The target was a T9SS type A sorting domain-containing protein from Carboxylicivirga, possibly just one domain of it: MVTLTGVSTLATNLSNEDLYKSLKVYPNPVINEMTIDITNDMAKQIRVFNSTGRIVKAFVQSNELNSIPMGDLPQGIYFLQIKLESSDTTLTRKIVKR

The starting design was a 77-residue minibinder: SRSDIEKIFKFAKKVVKKYGPSNPELLDNFEMAEIIYDKYKKAKKKDPDDPEFEELLEILIDLLADLEKIANRVLNQ

Folding the sequences together gives this model.
Amino acid sequence: MVTLTGVSTLATNLSNEDLYKSLKVYPNPVINEMTIDITNDMAKQIRVFNSTGRIVKAFVQSNELNSIPMGDLPQGIYFLQIKLESSDTTLTRKIVKR
Amino acid sequence: SRSDIEKIFKFAKKVVKKYGPSNPELLDNFEMAEIIYDKYKKAKKKDPDDPEFEELLEILIDLLADLEKIANRVLNQ
Repeated sequence: MVTLTGVSTLATNLSNEDLYKSLKVYPNPVINEMTIDITNDMAKQIRVFNSTGRIVKAFVQSNELNSIPMGDLPQGIYFLQIKLESSDTTLTRKIVKR
Repeated sequence: SRSDIEKIFKFAKKVVKKYGPSNPELLDNFEMAEIIYDKYKKAKKKDPDDPEFEELLEILIDLLADLEKIANRVLNQ
């Protein structure tokens, strides 16, 4: 029986492109709050980095966190980093704060 | 390990140059990895025993692993 092999093959065939499309972050540009929408998964870690690489916001294990307040941050470029619950995959999005 | 970092950046930069405009995931990851690497190099010069240097290295390793994966996928699609 090769049922486990079939499941493993499916799991190993998922590409980063498929995982990248599972994450929607809006609005971008953002003024006050950005919404994080993850299809069929949950974030176990969320970090927001400024343009010098300093962490300015960090959240862990929040199934109910669908928005991140950005209104207290200066205008500029930020990077959203999300580690998914189901894998070790980290997803990165460039965010423009207005 | 530093030479491995430079090898990954050299490879990724070639892929970004050709395929970056049509692959925002690759661009975003590459840009972030460059920022973190720059900060890591500056932190190492300032105080290599600082706990912040260790944290930057951990973040950088995760980013580079993802960057290499994304670049390979883009190159092979």

The site centered on a strand surface carrying the target's F49, F79, Q81 and T92. Around it lay a loop from N50 to I55, the basic residues R47, K83, R93 and K94, and a helical stretch bearing N16, E17 and Y20. The binder met it mainly with its second helix, helped by its third.

All structures and outcomes here were computed, not measured. Each variant was built on the best design so far, the current lead, and compared with it.

The first variant changed the binder's E to D at position 25 and L to A at position 63. E25 had rested on the target's Y20, while L63 only grazed its Q81 and T92. The predicted effect was reduced engagement. The pose shifted, with D25 bonding to the target's T92 backbone and R93, and A63 making no steady contact. The shorter side chains may have seated the helices less well.

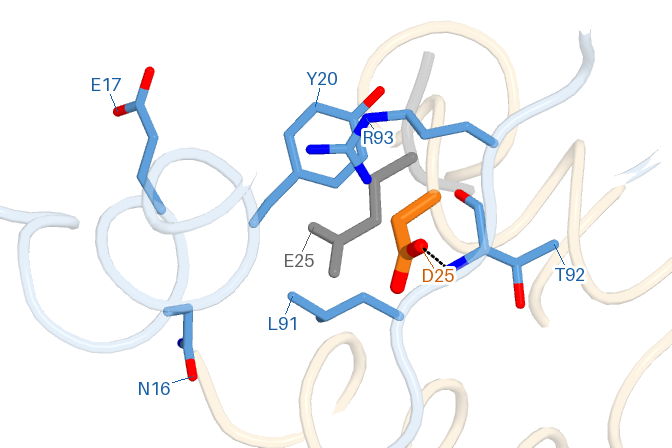
E to D at position 25 near the target's Y20, T92 and R93, with the old side chain gray, the new one orange and target residues blue. Here and below, any dashes link polar atoms that lie close in one sampled model; some don't hold up in repeat predictions, and the text doesn't count them.

Next came E to V at position 25 and E to D at position 31, where glutamate had touched the target's F79 and formed a salt bridge with K94. These substitutions rendered the binder less potent in the prediction. Both new residues kept the old partners, and the binder's N29 gained a hydrogen bond to target T92. Its K39 also came near the like-charged target R54, but the contacts offered no clear explanation.

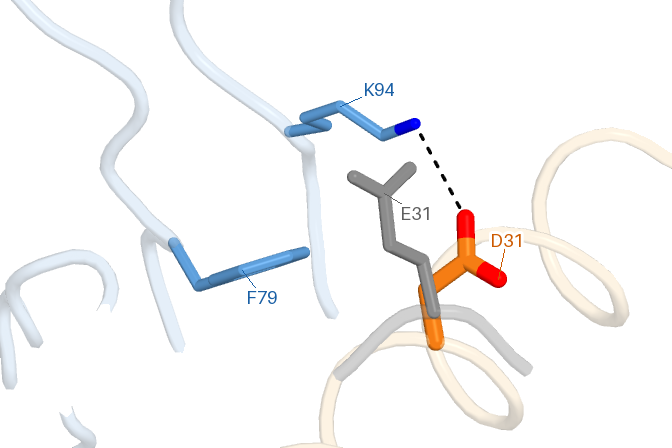
E to D at position 31, with the target's F79 and K94.

Another variant combined I to H at position 35 with Q to R at position 77. I35 had nestled against the target's S51, T52 and F79, whereas Q77 had no steady partner. The computed consequence was greatly weakened binding, with no reliable docking arrangement. A polar ring at the interface seemed the likelier cause.

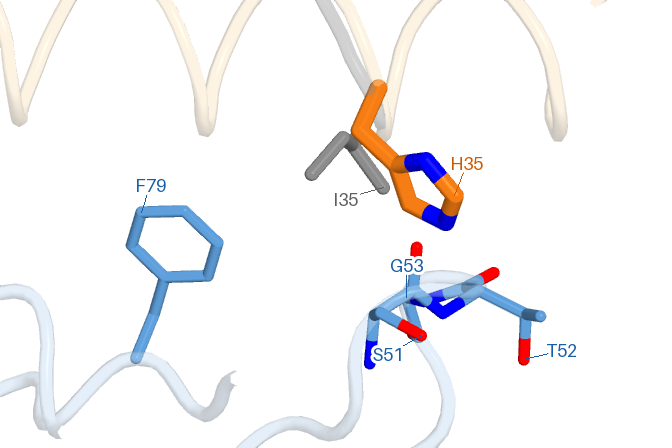
I to H at position 35, laid onto the earlier design's pose, with the target's S51, T52, G53 and F79.

M to Y at position 32 was paired with I to T at position 35. M32 had sat centrally among the target's F49, F79, Q81 and T92, next to I35. The model's guess was that the pair weakened binding severely, and again no trustworthy pose emerged. Both substitutions brought hydroxyls to a largely nonpolar patch, where burying them could be costly.

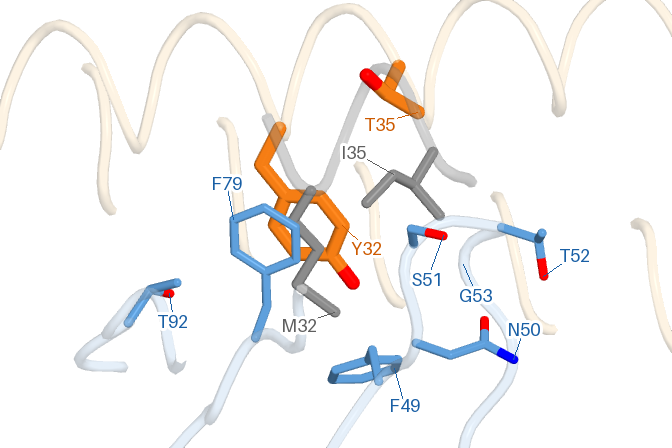
M to Y at position 32 and I to T at position 35, with the target's F49, T52, F79 and T92.

Then came P to E at position 24 and K to R at position 39. P24 had brushed the target's Y20, and K39 had leaned on its G53. Against the target, this form was predicted to outperform the current lead, and replaced it. E24 still only brushed Y20, but R39 lay along both G53 and R54, and the binder's E52 gained a salt bridge to R54. Arginine's flat tip can stack against another arginine despite their shared charge, which may have helped.

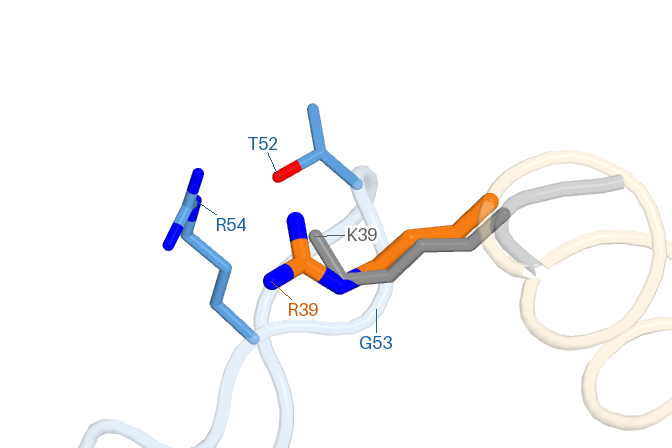
K to R at position 39, with the target's T52, G53 and R54.

The next variant made E to F at position 25, beside the target's Y20, and D to M at position 62, where aspartate had paired with target K83. This seemed to diminish predicted affinity. F25 touched the target's N16 and Y20, and M62 its T90. The binder's E24 and D28 picked up target R93, but D28 lost its bond to Y20, and R73 left N16 and E17. Extra nonpolar contact apparently did not repay the lost interactions.

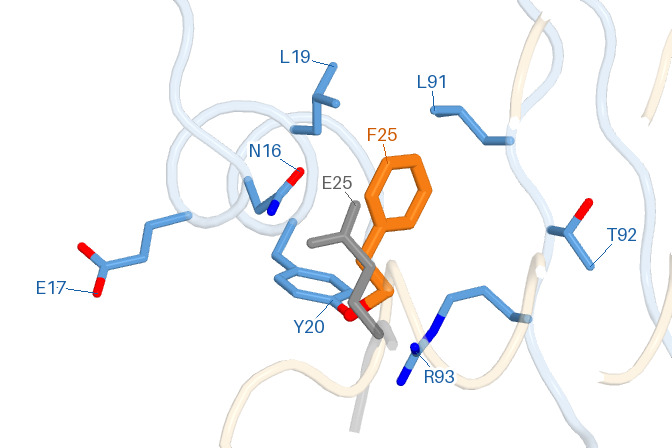
E to F at position 25, with the target's N16, E17, Y20 and R93.

M to F at position 32, on the target's central patch, came with R to Q at position 39, along its G53 and R54. The modelled effect was poorer engagement. F32 kept the old partners except Q81, and Q39 touched only target T52. The binder's D28, I36 and D62 lost contacts with the target's K94, F49 and K83, respectively, suggesting a general loosening.

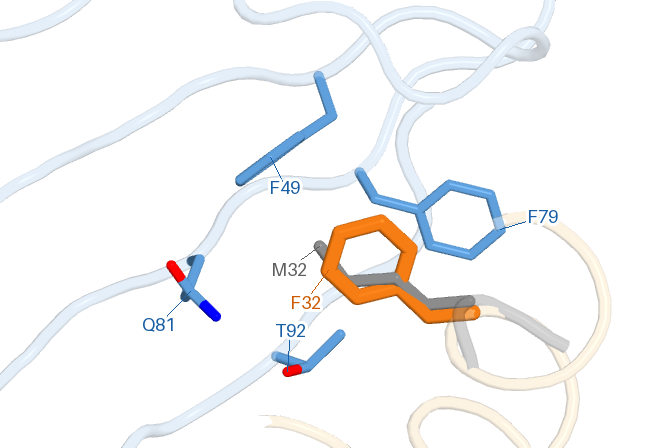
M to F at position 32, with the target's F49, F79, Q81 and T92.

E to N at position 25 was tried with R to E at position 73. The old residues had touched the target's helical stretch, E25 at Y20 and R73 at N16 and E17. The pair made the binder more potent in the model and was carried forward. N25 kept Y20 and hydrogen-bonded to target N16, while E73 bonded to the backbone of N16 and E17. The binder's I70 also reached N16, though D28 lost its bond to Y20. Carboxylates suit the exposed backbone NH groups at the start of a helix, a plausible source of the gain.

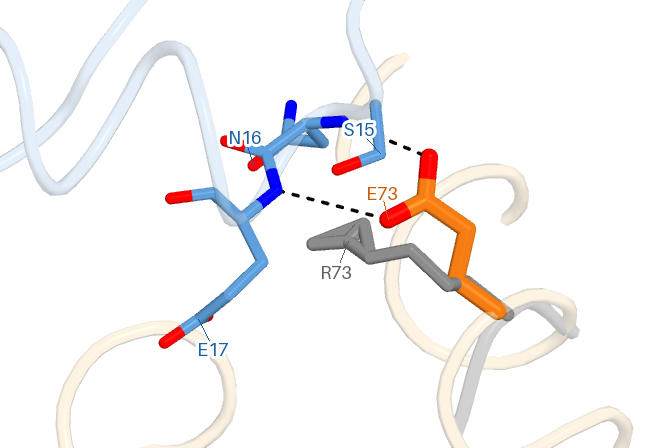
R to E at position 73, with the target's S15, N16 and E17.

A charge swap followed: R to E at position 39 and E to K at position 52. R39 had lain along the target's R54 and by now bonded to its G53 backbone, while E52 had paired with R54. The predicted consequence was weakened binding. E39 touched only target T52, and K52 put a positive charge beside R54. The salt bridge had probably been traded for repulsion.

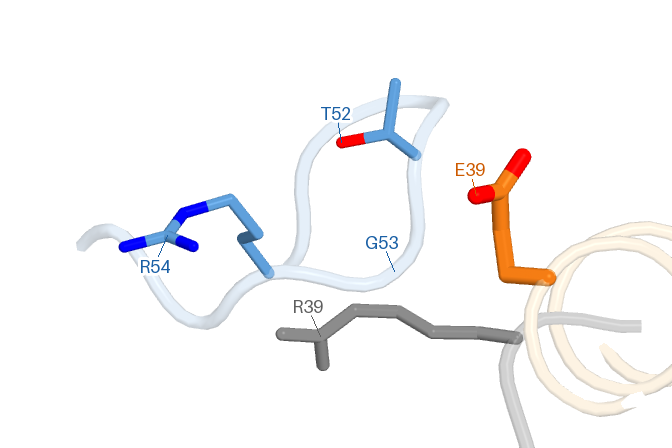
R to E at position 39, with the target's T52, G53 and R54.

I to L at position 35, against the target's S51, T52 and F79, accompanied D to W at position 62, the partner of target K83. The computed verdict was much weaker binding. L35 kept those neighbors and added G53, while W62 found no steady contact. The lost salt bridge or leucine's different shape could have been responsible.

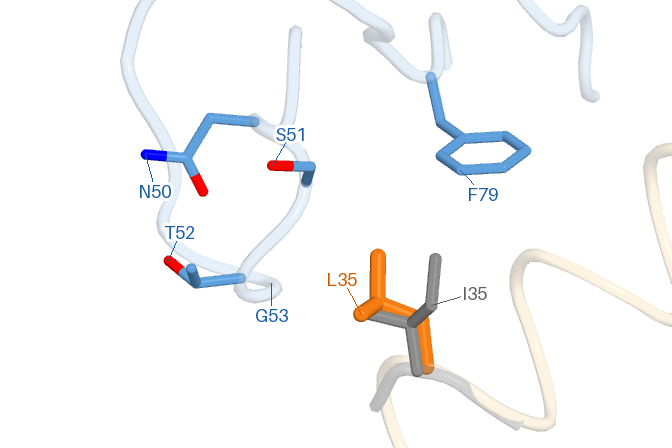
I to L at position 35, with the target's S51, T52, G53 and F79.

The next pair was R to N at position 39, beside the target's G53 and R54, and I to F at position 70, on its N16. This form was predicted to perform far worse than the current lead. N39 bonded to the target's T52 backbone instead, and F70 still touched N16, but the binder's N25 lost its bond there. Asparagine may have been too short to stand in for arginine.

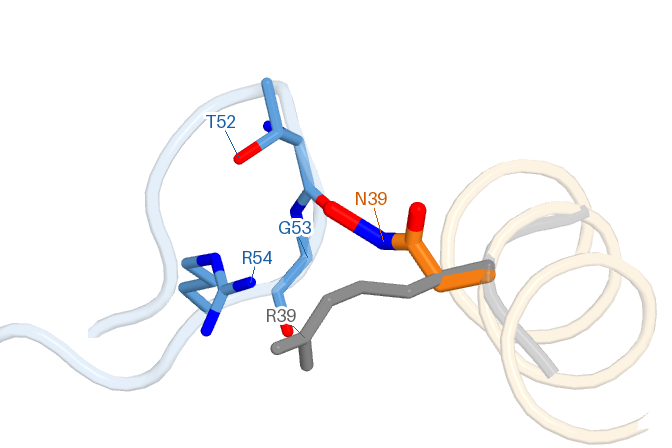
R to N at position 39, with the target's T52, G53 and R54.

I to Q at position 36 came with I to S at position 70. I36 had packed against the target's F49 and G53, and I70 against N16. Predicted affinity appeared to fall sharply. Q36 bonded to the G53 backbone but left F49, and S70 had no steady contact. The binder's I59 gained target I55, while N25 lost its bond to N16 and E73 its bond to E17. Polar side chains were probably poor replacements for this packing.

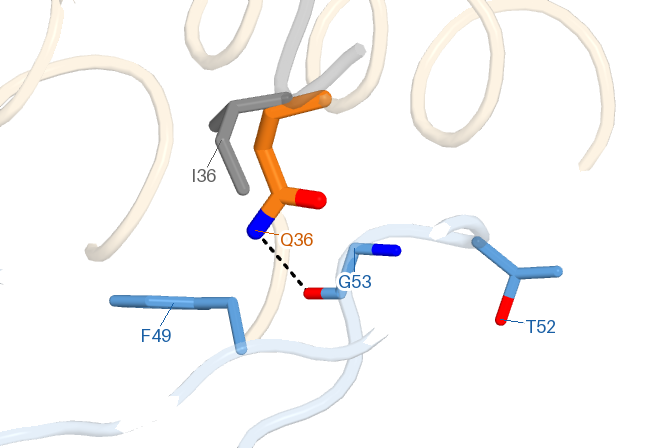
I to Q at position 36, with the target's F49, T52 and G53.

E to S at position 31, which had touched the target's F79 and K94, was combined with M to F at position 32 on the central patch. Modelled engagement was comparable to the current lead, which stayed. S31 kept F79 without the salt bridge, and F32 retained all of methionine's partners. The bridge thus looked dispensable here, and phenylalanine's earlier setback may have owed more to losing R39.

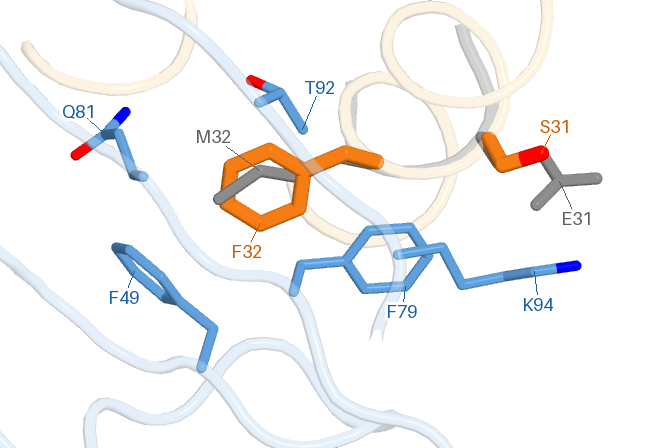
M to F at position 32 and E to S at position 31, with the target's F49, F79, Q81, T92 and K94.

Then came N to L at position 25 and E to S at position 73. N25 had hydrogen-bonded to the target's N16, and E73 to the backbone of N16 and E17. The changes left the binder less potent by prediction. L25 touched the target's N16, E17 and Y20, S73 made no steady contact, and the binder's D28 regained Y20. The added packing apparently could not replace the lost bonds.

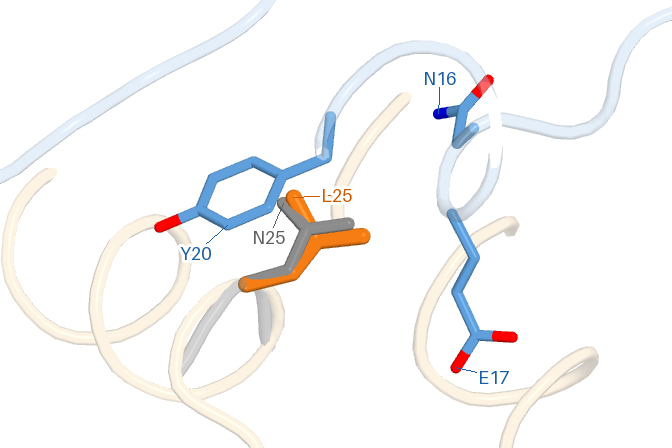
N to L at position 25, with the target's N16, E17 and Y20.

Another variant made N to E at position 25, by the target's N16 and Y20, and R to Q at position 39, by its G53 and R54. The computed result was greatly weakened binding. E25 touched N16 and Y20 without the hydrogen bond, Q39 kept only its packing on G53, and the binder's K69 reached N16. Every variant replacing R39 had fared worse, suggesting that it mattered, though it never changed alone.

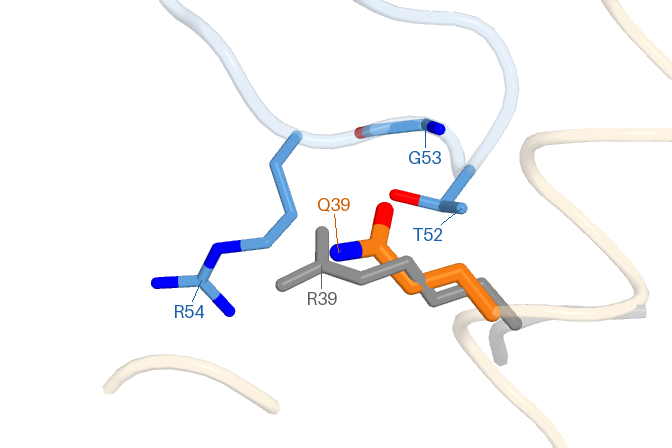
R to Q at position 39, with the target's T52, G53 and R54.

E to D at position 52, the partner of target R54, came with E to Y at position 73, which had bonded to the target's N16 and E17 backbone. The model's guess was that binding stayed about the same, so neither was kept. D52 lost contact, Y73 rested on the target's S15 and E17, and the binder's N29 lost its bond to target T92. The ring may have compensated, but the contacts did not really explain the tie.

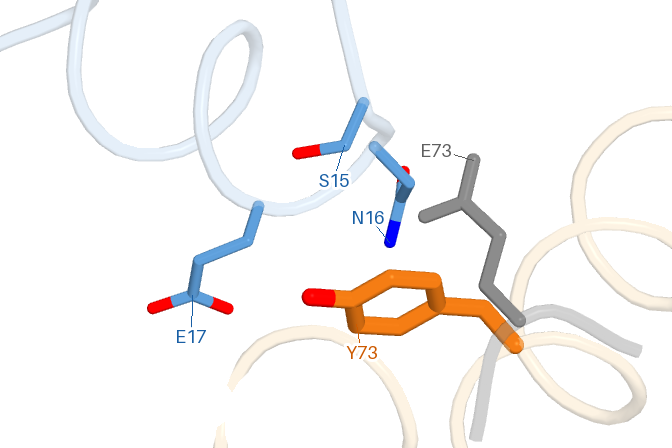
E to Y at position 73, with the target's S15, N16 and E17.

I to V at position 35 was paired with D to Q at position 66. I35 had touched the target's S51, T52 and F79, and D66 had hydrogen-bonded to its T90. This form was predicted to perform better and became the current lead. V35 touched only target T52, Q66 bonded to N16 as the binder's N25 let go of it, and the binder's E55 gained a salt bridge to target R47. A smaller branched residue may have let the helices settle, or glutamine's reach may have helped.

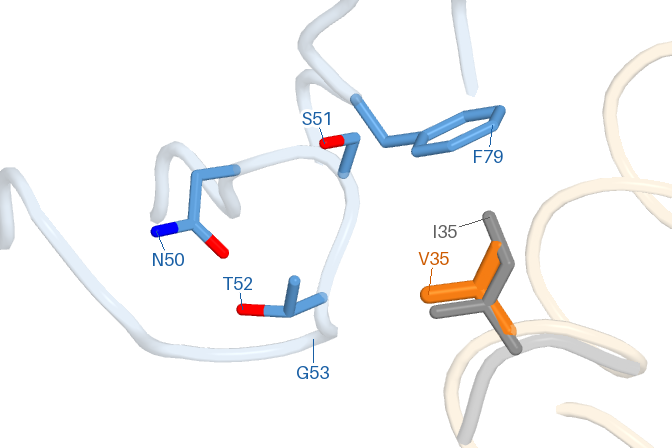
I to V at position 35, with the target's S51, T52, G53 and F79.

K to L at position 41 and D to N at position 49 changed residues with no steady target contact. They seemed to leave predicted affinity intact and were not adopted. Neither new side chain engaged the target, which probably explained the indifference.

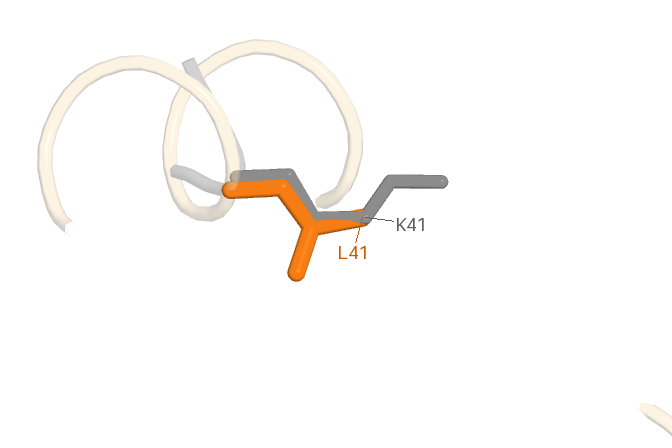
K to L at position 41, with no target residue close enough to draw.

The best design overall carried E24, N25, V35, R39, Q66 and E73. It had a confidently modelled interface and was predicted to bind far better than the start: SRSDIEKIFKFAKKVVKKYGPSNENLLDNFEMAEVIYDRYKKAKKKDPDDPEFEELLEILIDLLAQLEKIANEVLNQ

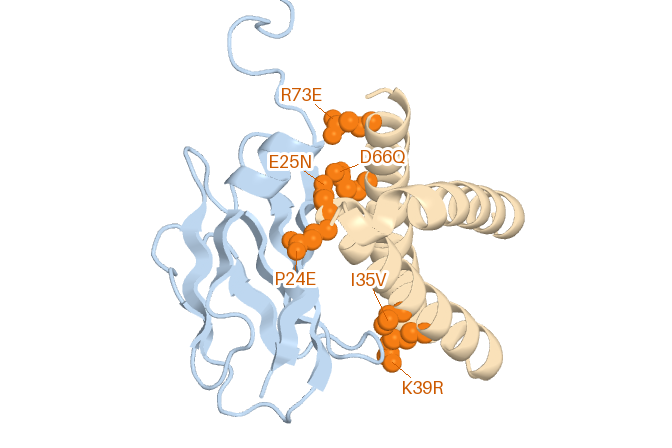
The final complex, with the target pale blue, the binder pale orange and side chains that differ from the start as orange spheres.

Because substitutions came in pairs, individual credit remained uncertain. The predictions favored a nonpolar center: M, or possibly F, at binder position 32 against the target's F49 and F79, compact V at 35 against its T52, and I at 36 and 59 on its F49. Around that, they favored R at 39 along the target's G53 and R54, and acids at 52, 55 and 62 facing its R54, R47 and K83, although the bridge from 52 could be spared in one variant. At the target's helical stretch, they favored binder N25 by Y20, Q66 and I70 by N16, and E73 at the backbone, with Y a tolerated alternative there.

The predictions argued against polar residues at binder positions 32, 35 and 36, leucine at 35, replacing R39, a positive charge at 52, and nonpolar residues at 25 or 62.